The target is the plasmid stabilization system protein ParE from an unclassified Imperialibacter.

Target sequence: MGDTRTVVWSMESSKRIEEIKDFIRLKWTEKEVGMFLLDLRKFESIVKKFPYAYPSSPSVPEIRRAVISKHNSVVYQIDDNTVRVLTVFDNLKDNE

Starting minibinder sequence: SEEEELYNRPFREFDRFVDRIVREIVENDDVDDDEFSEEYFRRRLNRFVKRMAKREGLSDEQEKIFRDAGDELIKIIFDVVKEFNN

All structures and binding effects here are model predictions, and experiments might show something different.

Is F66→L + E72→Y + I76→M in the binder predicted to help, hurt, or be neutral?

Result: It hurts, badly. In the starting design, our parent, F66 rests against target F50, E72 hydrogen-bonds to target S45, and I76 lies along target R41. The mutant cannot be placed reliably on ParE, so we cannot tell which mutation does the damage. The parent stays.

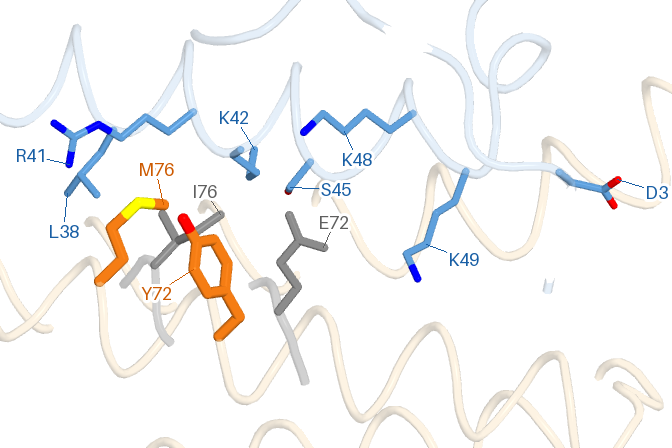
I76→M and E72→Y near target R41, S45 and K49, with old side chains in gray, new ones in orange and target residues in blue. Only one of the repeated predictions is pictured each time, with dashes for its possible hydrogen bonds; the text follows the consensus of the predictions, so the two can differ.

In what direction, if any, would Y7→A + L73→V + F84→I move predicted binding?

Result: No direction; it stays about level. Binder position 7 trades target F50 for Y52, V73 keeps the leucine's contacts with target K42 and I46, and I84 reaches target K31 as well as G34 and M35. Each mutation may be harmless, or gains may offset losses. The design is set aside.

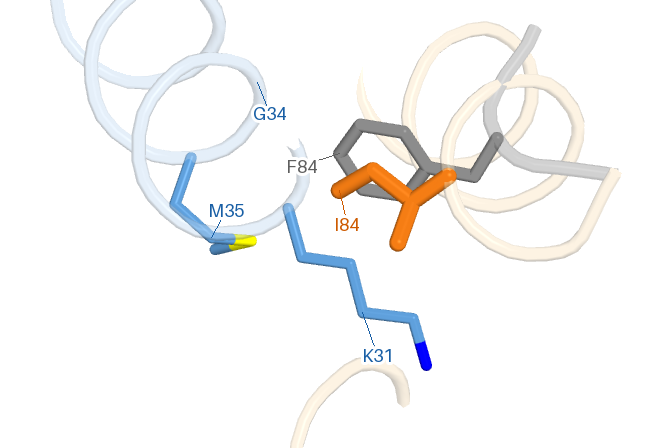
F84→I beside target K31, G34 and M35.

Does D19→N confer improved recognition of the target?

Result: No; predicted recognition is essentially unaffected. Binder D19 forms a salt bridge with target K42, and the similarly sized but uncharged asparagine hydrogen-bonds to the same lysine. A neutral polar partner apparently serves about as well here. The parent keeps D19.

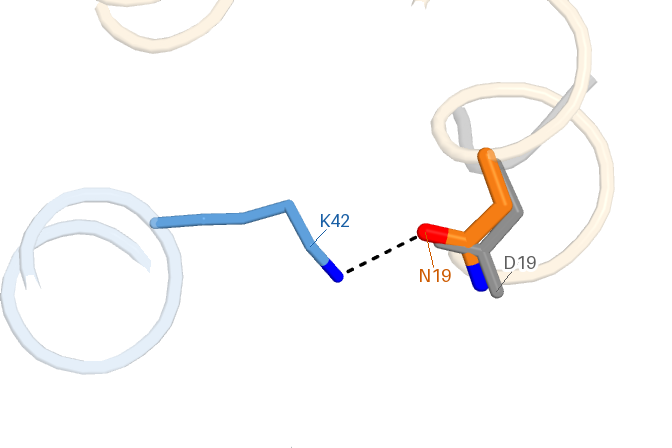
D19→N beside target K42.

Is F84→I alone favourable or unfavourable for binding?

Result: Favourable, by prediction. Near the end of the binder's third helix, isoleucine keeps the phenylalanine's contacts with target G34 and M35 and adds K31. A compact, branched side chain may fit this stretch of target helix better than a flat ring. That suggests Y7→A + L73→V together cancelled its benefit earlier. This design becomes the parent.

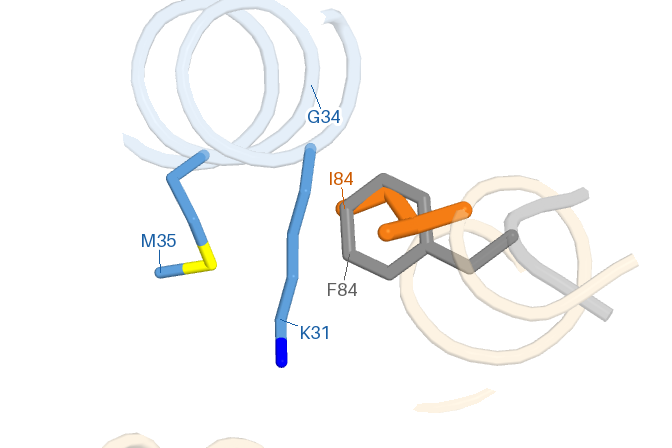
F84→I with target K31, G34 and M35.

Which verdict describes the predicted binding consequence of E72→D?

Result: None. In this parent, E72 hydrogen-bonds to target S45 and forms a salt bridge with target K49. Aspartate, one carbon shorter, only grazes both. Those interactions seem to be worth little, perhaps because water competes for them. E72 stays.

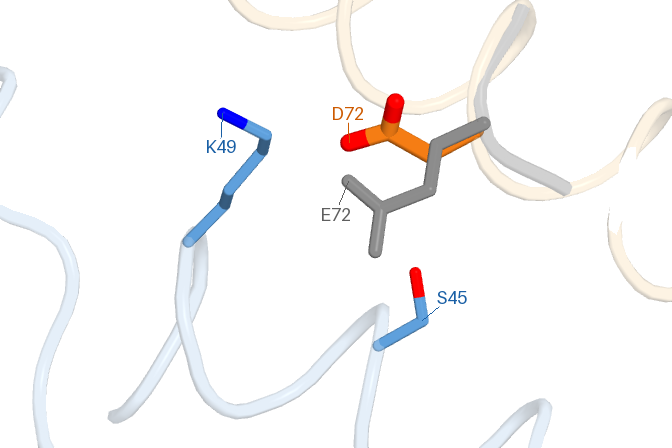
E72→D near target S45 and K49.

True or false: E3→A + V80→D + V81→L would cost the binder some of its binding?

Result: False; it is predicted to gain. On the third helix, D80 keeps the valine's contacts with target L38 and R41 and adds a salt bridge to that arginine. L81 reaches target L38, where the shorter V81 had no lasting partner. On the first helix, A3 gives up contact with target Y52, and D15 loses its salt bridge to target K42.

The new charge pair and hydrophobic contact plausibly outweigh these losses, although no single mutation can claim the credit. All three enter the parent.

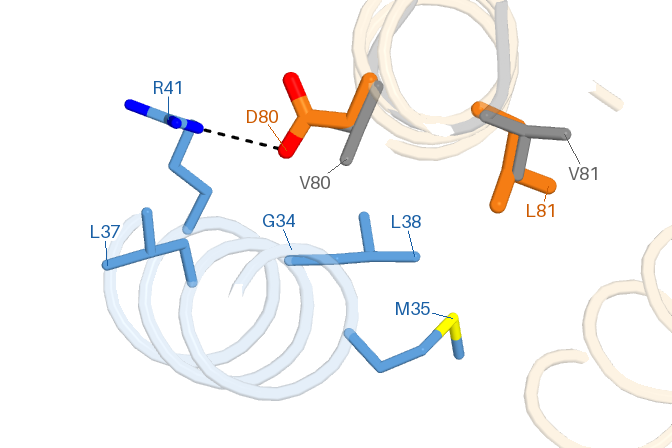
V80→D and V81→L near target M35, L38 and R41.

How would you rate V22→T: helps, hurts, or neutral?

Result: It helps predicted binding. V22, on the binder's first helix, only brushes target M35, L38 and K42. Threonine has a similar shape but carries a hydroxyl, and it hydrogen-bonds to K42. Giving that lysine a polar partner probably explains the gain, which comes even as binder L81 loses its contact with target L38. T22 is carried forward.

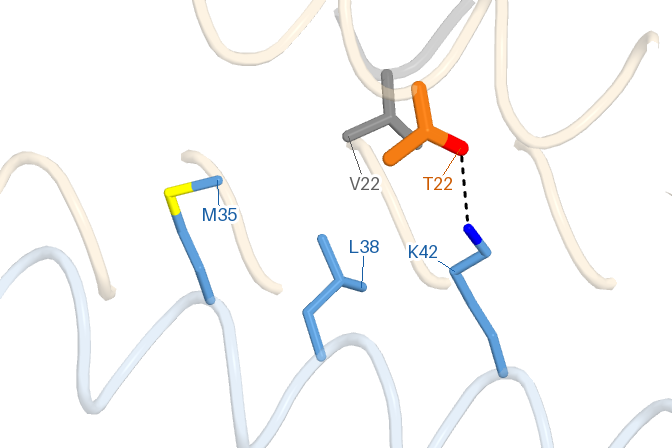
V22→T among target M35, L38 and K42.

In what direction, if any, would E72→D move binding in this new parent?

Result: No direction; computed binding stays put. The binder exchanges a hydrogen bond to target S45 for a salt bridge to target K49. The two acids now perform alike in two backgrounds despite differing contacts, which suggests that neither pairing is critical. The parent is unchanged.

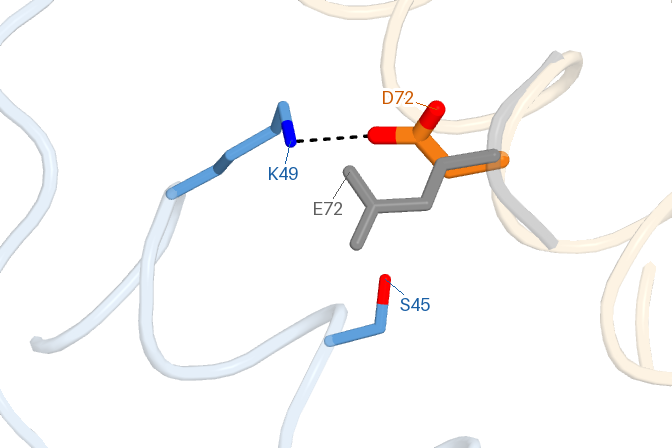
E72→D with target S45 and K49.

Does N85→L improve recognition of ParE?

Result: No; modelled recognition is about the same. Binder N85 has no regular partner, whereas leucine leans on target K31. Binder I77 also meets target K42, and binder L81 meets target M35 and L38. Extra contacts need not make a better design, and these do not explain the flat outcome. N85 stays.

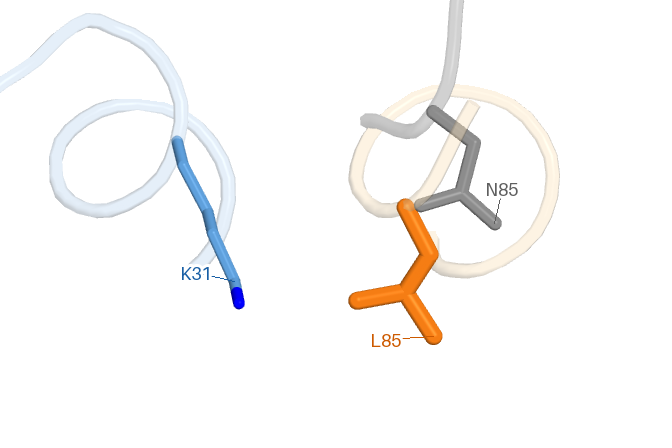
N85→L beside target K31.

Would you call T22→A + F66→L + I77→D favourable or unfavourable?

Result: Strongly unfavourable for predicted binding. No dependable complex emerges, so we must reason from the parent. Alanine cannot make T22's hydrogen bond to target K42, leucine removes the ring that meets target F50, and aspartate puts a charge where I77 skims target L38 and K42. Any of these could contribute, and none is kept.

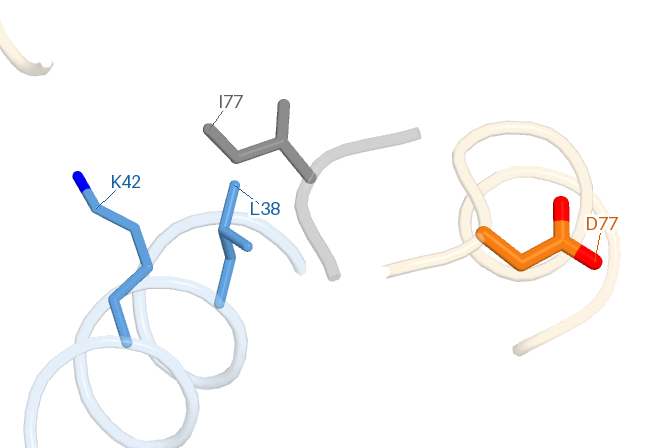
I77→D near target L38 and K42, with the variant overlaid on the parent's pose.

What does F11→L + F66→W + I76→V do to predicted binding?

Result: Decline. The drop is large, and the binder's placement is again uncertain. In the parent, F11 nestles among target I46, F50, A53 and Y54, F66 also meets F50, and I76 contacts target R41. Shrinking two side chains while enlarging another may spoil that fit. Binder F66 has changed in all three designs that lack a reliable placement, but never alone, so it is only a suspect. The parent stands.

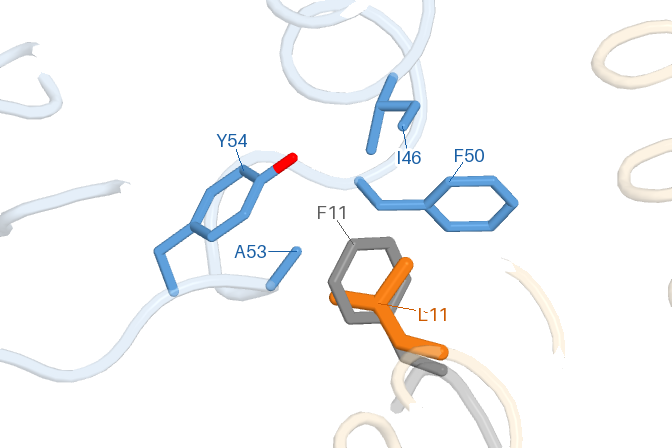
F11→L among target I46, F50, A53 and Y54.

True or false: V26→F + I65→M + E72→D would weaken binding?

Result: False; predicted binding is retained. F26 keeps the valine's contact with target M35 and adds K31, while M65 takes over the isoleucine's place against target F50. D72 loses the hydrogen bond to target S45, and binder I77 and L81 pick up target K42 and L38, respectively. Positions 26 and 65 seem to accept other hydrophobic residues, at least in this combination, but the parent is not replaced.

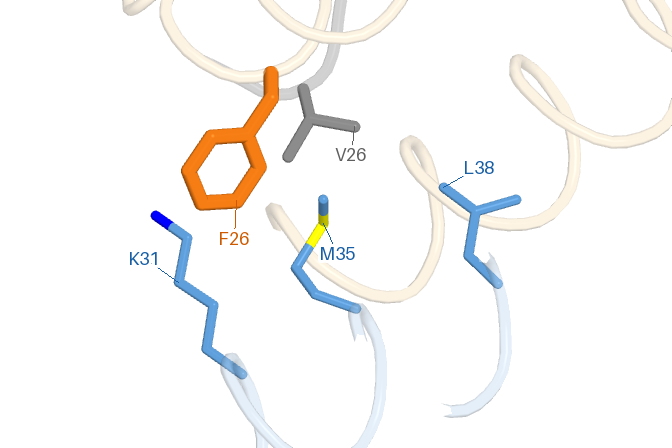
V26→F near target K31, M35 and L38.

Does L6→N help, hurt, or make no difference?

Result: It hurts predicted binding. Neither residue at this first-helix position is consistently in touch with ParE, so the contacts offer no explanation. Asparagine is more polar than leucine and a poorer helix former, and it may unsettle the binder's own structure. L6 is retained.

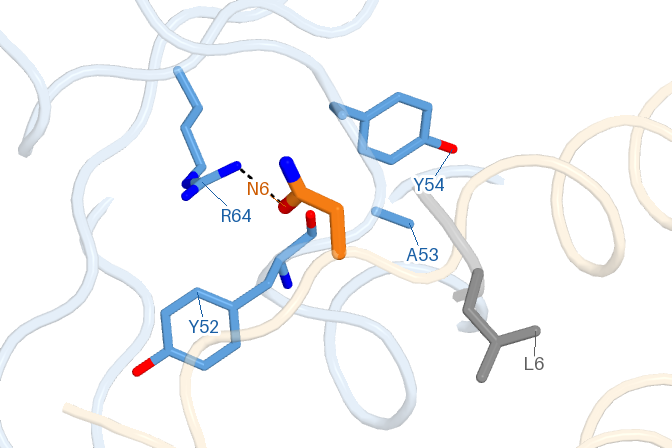
L6→N with target Y52, A53, Y54 and R64, the parent overlaid on the variant's pose.

Which way, if any, would V18→W + D19→Q + V26→M move binding?

Result: Sharply downward, in the prediction. Binder V18's slight contact with target K42 and D19's salt bridge to it both disappear, and neither replacement finds a lasting partner. M26 still meets target M35. Since D19→N was tolerated in an earlier parent, lost charge alone seems an unlikely cause. Losing the polar link altogether, or accommodating a bulky tryptophan, may matter more. The parent is kept.

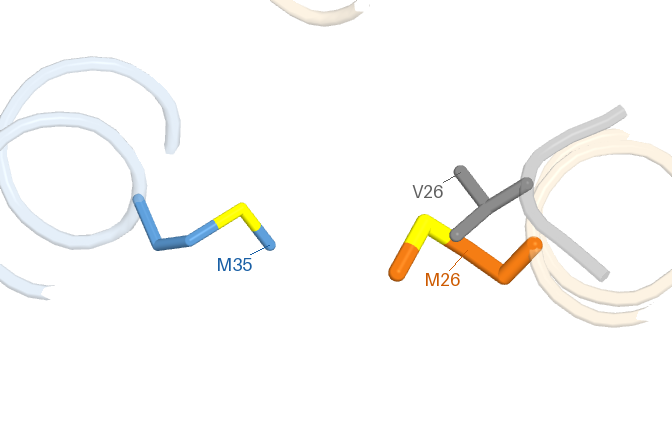
V26→M beside target M35, with the parent overlaid on the variant's pose.

Does E4→Q + N8→L + E72→H confer better recognition of the target?

Result: No, predicted recognition worsens greatly. Yet Q4 hydrogen-bonds to target R64, which E4 only grazes in the parent, and H72 preserves the hydrogen bond to target S45. Binder position 8 goes from brushing target Y52 and A53 to brushing only A53. Elsewhere, binder A69 loses target K49 and binder I77 gains target K42.

These modest shifts do not account for such a fall. Removing two negative charges opposite a surface rich in lysine and arginine is one possible cause. None of the mutations is adopted.

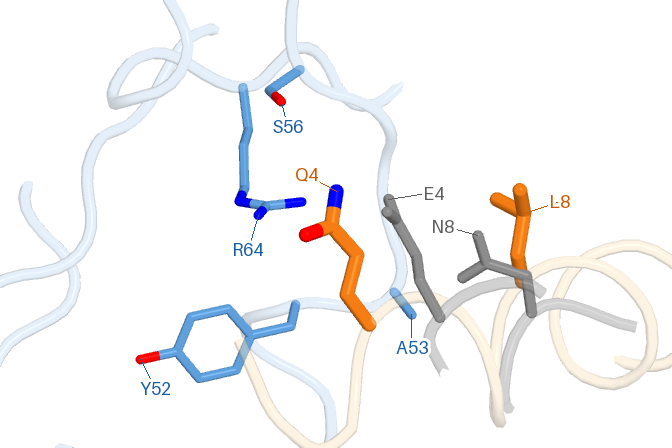
N8→L and E4→Q near target Y52, A53 and R64.

Is D68→E favourable or unfavourable for binding?

Result: Neither; the prediction looks neutral. Both acids on the binder's third helix make only glancing contact with target K49, so the extra length appears to add little. Binder N8 gains contact with target A53, including a hydrogen bond to its backbone, without a clear benefit. D68 stays.

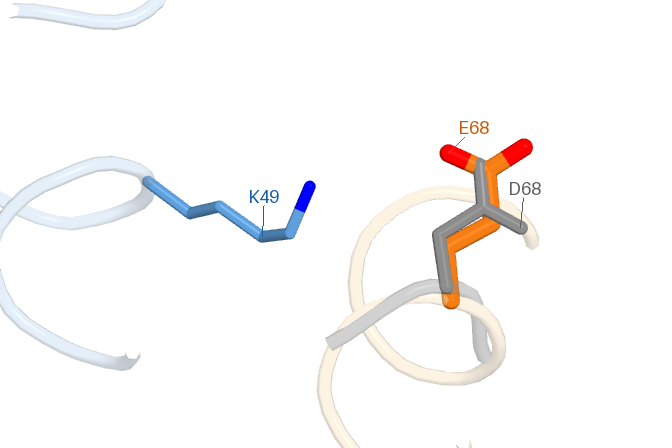
D68→E beside target K49.

What verdict sums up the expected effect of D15→G on binding?

Result: Decline. In the parent, D15 only skims target I46. Glycine loses even that, while binder E72 gains some packing against target S45. So small a contact change explains little. Glycine's flexibility may weaken the first helix, and the lost negative charge may also count. D15 is kept.

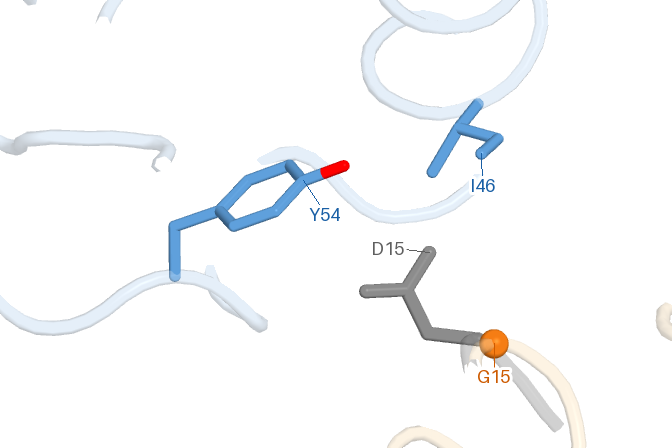
D15→G near target I46 and Y54.

The best design overall carries E3→A + V22→T + V80→D + V81→L + F84→I. It is predicted to bind far better than the starting design, and its interface is modelled with confidence.

Final sequence: SEAEELYNRPFREFDRFVDRITREIVENDDVDDDEFSEEYFRRRLNRFVKRMAKREGLSDEQEKIFRDAGDELIKIIFDDLKEINN

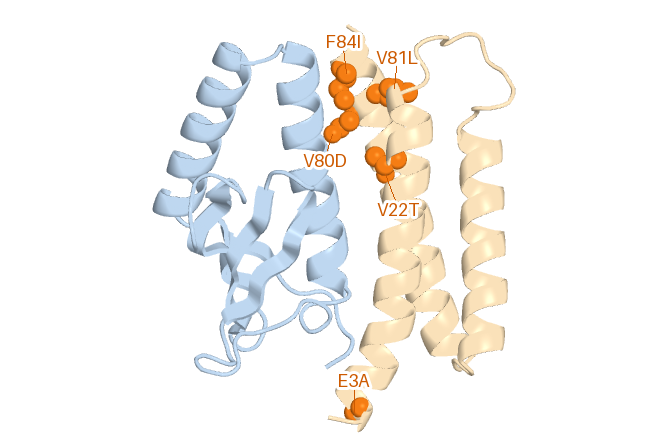
The whole final complex, with ParE in pale blue, the binder in pale orange and the side chains that differ from the start as orange spheres.

So what does ParE want from a binder? The predictions favour hydrophobic cover around target I46 and F50, supplied by the first and third helices. In the best design, the binder's aromatic Y7, F11 and F66 join I65 and A69 around F50, while F11 and L73 cover I46. Around target M35, they favour nonpolar side chains at binder positions 26 and 84, with isoleucine preferred to phenylalanine at 84.

The target's basic residues appear to suit a mix of polar partners and nonpolar support. Target K42 takes a hydrogen bond from binder T22, accepts aspartate or asparagine at 19, and rests against L73. Target R41 lies against binder I76 and pairs with D80, whose benefit is seen only together with A3 and L81. Either acid serves at binder positions 68 and 72.

The predictions argue against asparagine at 6 and glycine at 15, although both positions have little or no contact with the target in the best design. They also disfavour combinations that reshape the aromatic cluster, put bulk at 18 while breaking the link from 19 to target K42, or remove the acids at 4 and 72, with the caution that each of these was tried only alongside other mutations.